A phenylalanine on a loop beside a histidine-rich sheet is the landmark of this site on an archaeal adenosylmethionine decarboxylase. The binder is an 87-residue miniprotein that meets the sheet with two helices and a loop. Every structure and binding effect described here is computed, and none has been measured.

The target sequence is: MKSMRPMSSASDGKGLIPRGFHVHLDCVGYMPPATDDHSWILELMREAVRNSHAREVHAHVVPFDGSVSPPGFAAVVLIDESHVTAHCYSDRGLLAIDAFTCGMTEPEAIIDHLLQSITKEIPTLQVVNRNRTARFLHDNGIESP

The starting binder is: GSRRRFSLSDFDPDMLRFLRRAAAEGEDFLEDLEENGSGFDFRDLPNDPDNSLLFAAVEILRSEYGLTDEDAFAVLLAVRRERRRRS

At the outset, the binder's first helix lies over target Val76 and Leu78, while its second runs from target His83 toward Phe64, the loop phenylalanine. Each candidate makes one substitution in the parent, meaning the best design so far.

L53W changes a leucine in the binder's second helix that rests against target Val76, Leu78 and His83. The candidate is predicted to bind far worse than the starting design, which remains the parent. No reliable bound arrangement emerges, so there are no new contacts to read. The likely explanation is that the large, rigid indole cannot fit where leucine does.

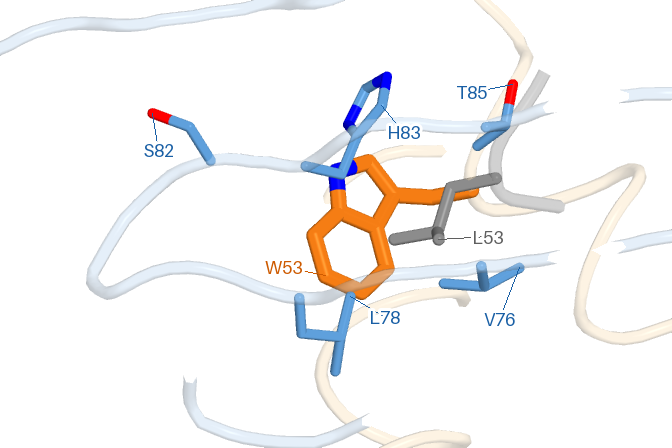
L53W is overlaid on the parent's pose near target Val76, Leu78 and His83, with the old side chain gray, the new one orange and target residues blue. Throughout, dashed lines are the polar contacts of just the one model drawn; some don't hold up in repeat predictions, and the text doesn't count them.

Further along that helix, E59K replaces a glutamate that touches target Phe64 and hydrogen bonds to Ser69. Predicted affinity is far higher, and this candidate becomes the parent. The lysine keeps the contact with target Phe64, reaches Ala74 and His87, and hydrogen bonds to the latter. Elsewhere, binder Asp44 gains a salt bridge to target Arg92, and binder Asn47 meets target Ala96. Fuller packing and removal of a carboxylate from a partly nonpolar patch may both help.

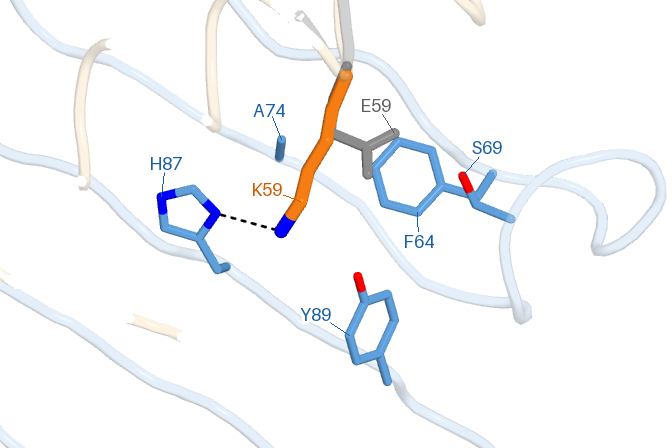
E59K is shown with target Phe64, Ser69, Ala74 and His87.

E64K reverses the charge of a second-helix glutamate that hydrogen bonds to target His60. It ranks far worse and is discarded. Lysine still lies against the histidine but makes no hydrogen bond, and binder Arg62 loses its bond to the backbone of target Val68. The histidine appears to favor a well-placed acceptor, which a lysine side chain cannot supply.

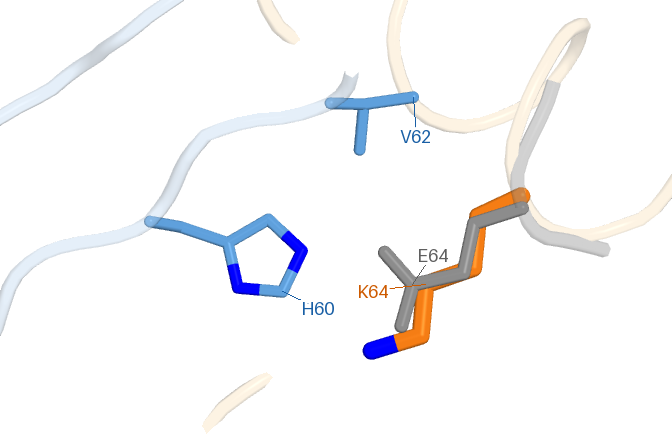
E64K appears beside target His60 and Val62.

The neighboring binder serine, which touches target Val62 and Phe64, is changed by S63I. This substitution is predicted to be neutral, so the parent stays. Isoleucine retains both contacts and adds target Val68, while binder Glu64 settles against target His60 and Val62. The added contacts bring no evident gain and do not explain the result.

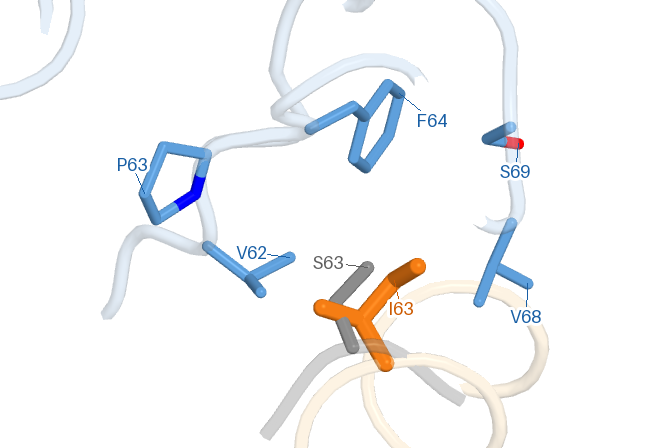
S63I is drawn with target Val62, Phe64 and Val68.

In the first helix, D14L replaces an aspartate lying against target His58. The candidate is predicted to bind far more weakly and is dropped. Leucine hardly reaches the histidine, and hydrogen bonds disappear between the binder's Pro49 backbone and target His22, and between binder Arg62 and the target's Val68 backbone. A short acidic group may suit the histidine and help seat the binder, although the local contact alone does not account for so large an effect.

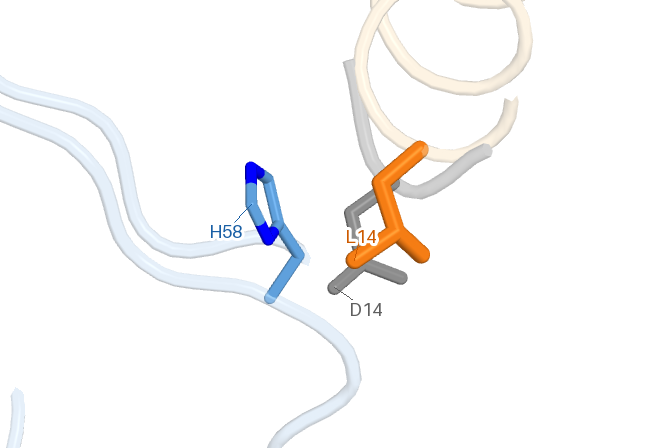
D14L is shown next to target His58.

E64D shortens the binder glutamate that hydrogen bonds to target His60, preserving its charge. Predicted affinity is lower, and glutamate is retained. Aspartate still bonds to the histidine and also touches target Val62. However, binder Pro49 and Arg62 lose their hydrogen bonds, and binder Ser63 leaves target Phe64. Reaching the same partner with a shorter side chain may pull the binder out of register.

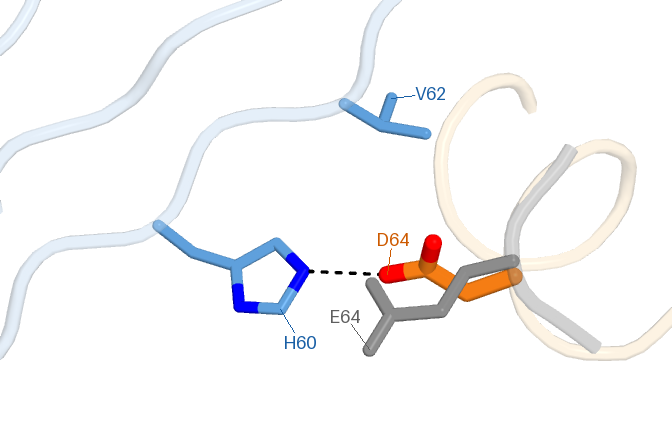
E64D is drawn alongside target His60 and Val62.

I60Y puts tyrosine in place of a second-helix isoleucine that sits against target His60 and Val62. The substitution is predicted to be strongly deleterious and is not kept. The binder can no longer be placed on the target with confidence. Probably the helix lies too close to the sheet here to admit a long aromatic side chain.

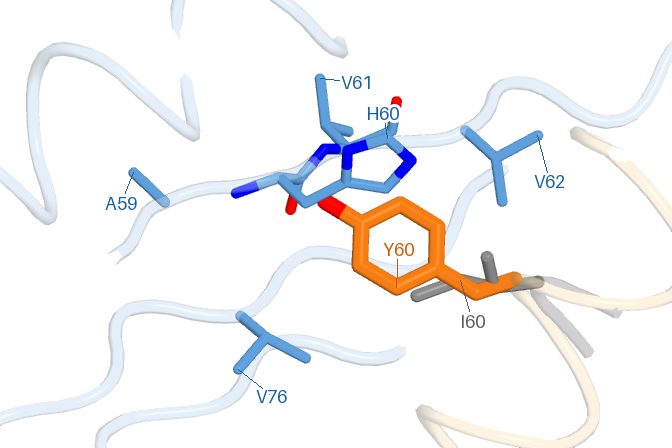
I60Y is superimposed on the parent's pose near target His60, Val62 and Val76.

F18L changes the first-helix phenylalanine that covers target Val76 and Leu78. This candidate is predicted to bind better and takes over as parent, carrying F18L+E59K. Leucine touches the same target residues, and binder Arg17 now reaches target Leu78 too. A smaller, still hydrophobic side chain may let the helix settle more comfortably on this aliphatic patch.

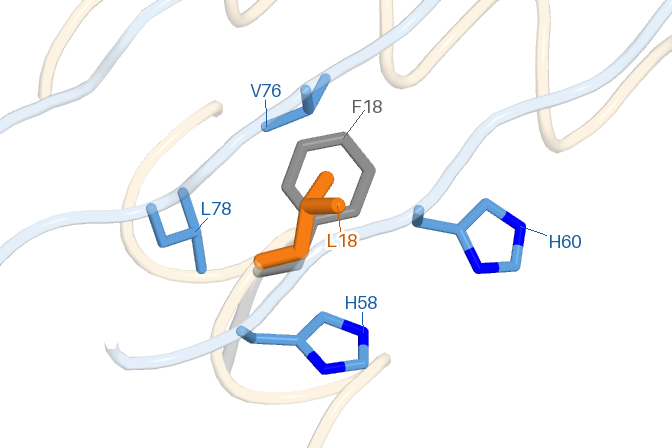
F18L is shown among target His58, His60, Val76 and Leu78.

About a turn along the helix, R21P replaces an arginine that leans on target Leu78 and hydrogen bonds to the backbone of Ile79, Asp80 and Ser82. It ranks far worse, leaving the parent in place. The prediction yields no trustworthy complex. Proline lacks the amide hydrogen needed within a helix and restricts the backbone, so distortion of the first helix is a likely cause.

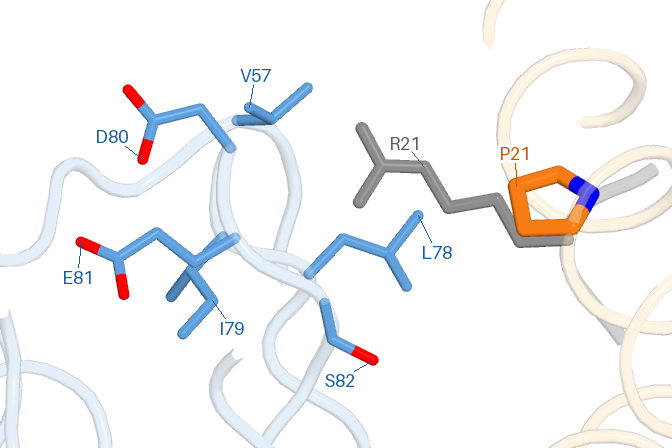
R21P appears with target Leu78, Ile79, Asp80 and Ser82.

L53K introduces a charge where the binder's leucine meets target Val76, Leu78 and His83. Binding is predicted to be far weaker, and leucine stays. As with tryptophan, no dependable binding geometry is found. Burying an ammonium group against nonpolar side chains is costly, and together these substitutions suggest that the position needs both moderate size and hydrophobicity.

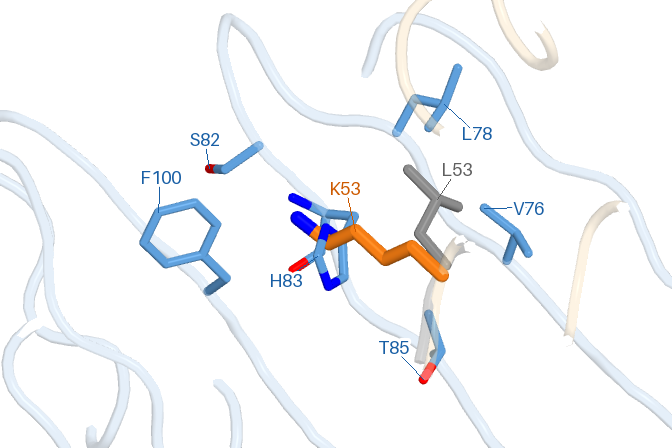
L53K is laid onto the parent's pose beside target Val76, Leu78 and His83.

S63H alters a binder serine that, in the current parent, touches target Phe64. Predicted affinity is about the same, and the substitution is not adopted. Histidine keeps that contact and hydrogen bonds to target Ser69, while binder Arg62 stops resting on target Val68. The gain and loss may offset each other, or this position may simply contribute little, as the isoleucine result also suggests.

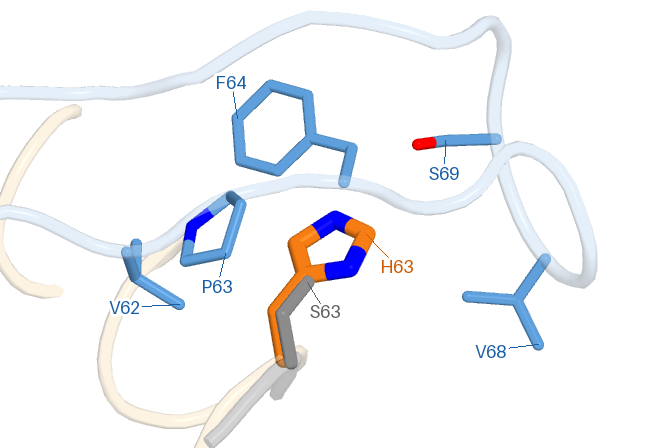
S63H is drawn near target Phe64, Val68 and Ser69.

K59L exchanges the binder lysine that contacts target Phe64 and Ala74 and hydrogen bonds to His87. The candidate ranks about level with the parent, which is kept. Leucine preserves the contacts with target Phe64 and Ala74 but gives up His87. Meanwhile, binder Glu25 picks up target His83, Phe100 and Arg135. Nonpolar packing therefore seems a better explanation for lysine's earlier advantage than its positive charge, although the distant gains could be compensating.

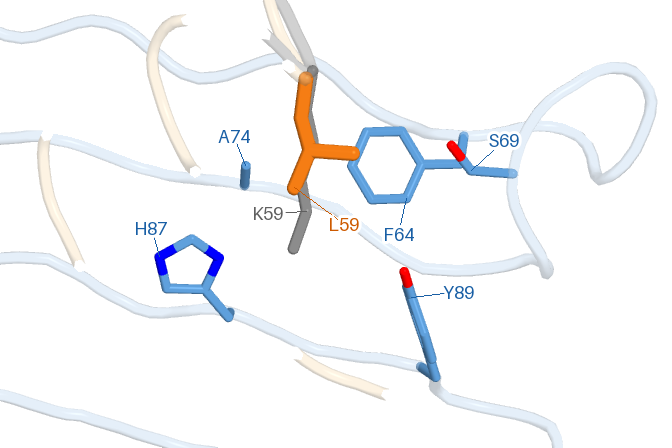
K59L is shown against target Phe64, Ala74 and His87.

In the binder's loop, L45I changes a leucine that only grazes target Tyr89. The predicted effect is neutral, and the parent is unchanged. Backbone hydrogen bonds now link binder Ile45 and Phe42 to target Tyr89, binder Arg43 to target Arg92, and binder Pro46 to target His87. Such bonds replace others made with water, which may be why the more closely engaged loop brings no net benefit.

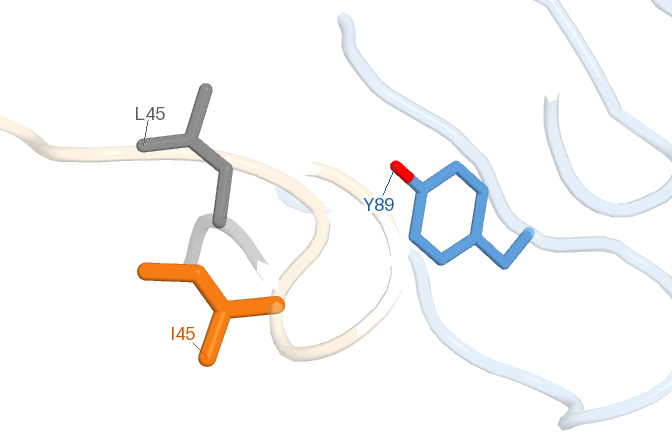
L45I appears beside target Tyr89, with the old binder laid onto the new pose.

R21M substitutes methionine for the binder arginine that lies on target Leu78 and bonds to the backbone of Ile79, Asp80 and Ser82. This candidate is predicted to bind about as well as the parent, so arginine remains. Methionine makes none of those hydrogen bonds but fits against target Leu78, Glu81 and Ser82. A long, helix-compatible side chain appears sufficient, which supports reading the proline result as a backbone problem.

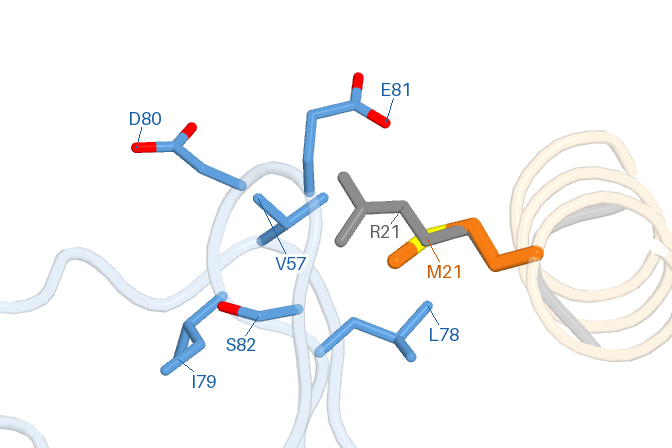
R21M is drawn with the target stretch from Leu78 to Ser82.

K59V places valine where the binder's lysine spans target Phe64, Ala74 and His87. Predicted affinity is far lower, and the candidate is set aside. Of those partners, valine reaches only Phe64. Binder Glu25 makes the same gains as it did with K59L, so they cannot explain the difference between these candidates. Valine is probably too short to cover target Ala74, and its branching near the backbone is also less favorable in a helix.

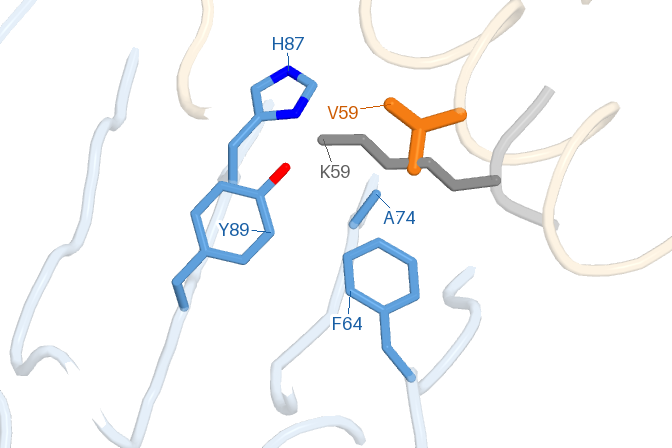
K59V is shown near target Phe64, Ala74, His87 and Tyr89.

F6Y adds a hydroxyl to a binder loop residue that has no persistent contact with the target. The ranking is essentially unchanged, and phenylalanine is kept. Tyrosine likewise finds no steady partner, although binder Glu25 comes to rest on target His83. This is consistent with a conservative change away from the interface.

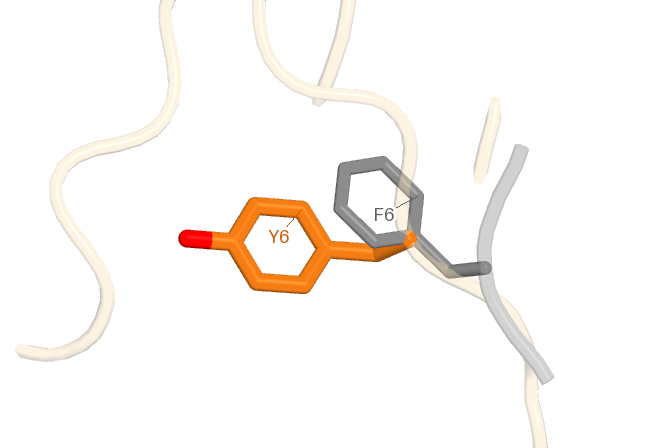
F6Y is shown with no target residue close enough to draw.

K59Q puts a neutral amide in place of the binder lysine that touches target Phe64 and Ala74 and bonds to His87. The candidate is predicted to bind more tightly and becomes the parent. Glutamine holds on to target Phe64 and Ala74 while hydrogen bonding to Ser69 and Tyr89. In the loop, binder Phe42 and Arg43 gain backbone hydrogen bonds to target Tyr89 and Arg92, respectively, and binder Leu45 meets target Cys88. Glutamine plausibly combines the necessary reach with a polar tip suited to the nearby hydroxyls.

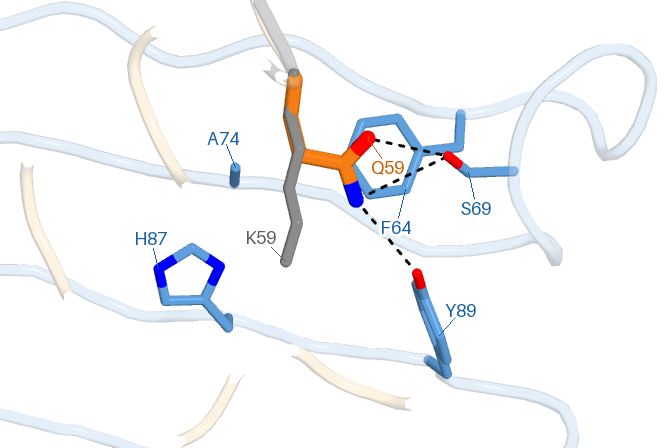
K59Q appears among target Phe64, Ser69, Ala74, His87 and Tyr89.

Q59E restores the starting residue, replacing the glutamine that contacts target Phe64, Ala74, Ser69 and Tyr89. It is predicted to be deleterious, so glutamine stays. Glutamate retains only target Phe64 and Ser69. Binder Phe42, Arg43 and Asp44 lose their backbone hydrogen bonds to the target, though binder Phe55 gains a contact with target His87. Because the side chains are so similar in shape, the comparison points to the negative charge, or the loss of the amide donor, as the likely cost.

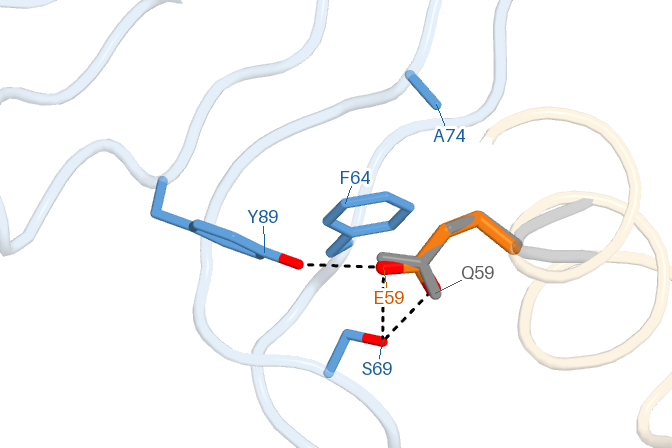
Q59E is drawn with target Phe64, Ser69, Ala74 and Tyr89.

R62K changes a second-helix arginine that rests on target Val68 and hydrogen bonds to its backbone and to Ser69. The candidate is predicted to bind worse and is not carried forward. Lysine still touches target Val68 but makes neither bond, while the binder's Pro49 backbone gains one to target His22. Since the charge is preserved, the broad set of donors on arginine's guanidinium group is probably what suits this target loop.

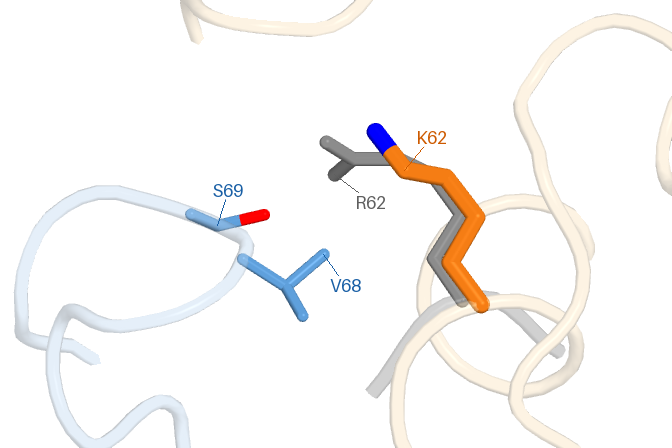
R62K is shown beside target Val68 and Ser69.

The best design overall is the one produced by K59Q, which differs from the start by F18L+E59Q. It ranks far better than the starting binder, and its interface is predicted with confidence.

Its sequence is: GSRRRFSLSDFDPDMLRLLRRAAAEGEDFLEDLEENGSGFDFRDLPNDPDNSLLFAAVQILRSEYGLTDEDAFAVLLAVRRERRRRS

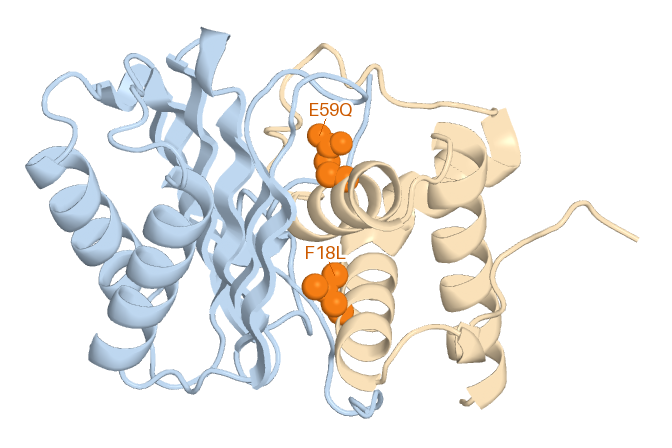
The whole final complex is shown with the target pale blue, the binder pale orange and the side chains changed by F18L+E59Q as orange spheres.

The predictions favor a binder that lays medium-sized aliphatic side chains on the target's sheet. Binder Leu18 and Leu53 share the patch formed by target Val76 and Leu78, and binder Ile60 covers target His60 and Val62. The aromatic residue examined at each of these positions ranks below the aliphatic one, and lysine at binder position 53 is strongly disfavored.

At binder position 59, the preferred side chains reach both target Phe64 and Ala74. Glutamine ranks best, adding hydrogen bonds to target Ser69 and Tyr89. Lysine and leucine come next, while valine and glutamate are to be avoided.

Around this core, the predictions favor particular polar partners: binder Asp14 beside target His58, the full length of binder Glu64 at target His60, and binder Arg62 at target Val68 and Ser69. Even keeping the charge does not preserve predicted affinity at binder positions 62 and 64. Binder position 21 accepts arginine or methionine but not proline. The substitutions tried at binder positions 6, 45 and 63 make little difference, so an added contact should not by itself be taken as a sign of higher predicted affinity.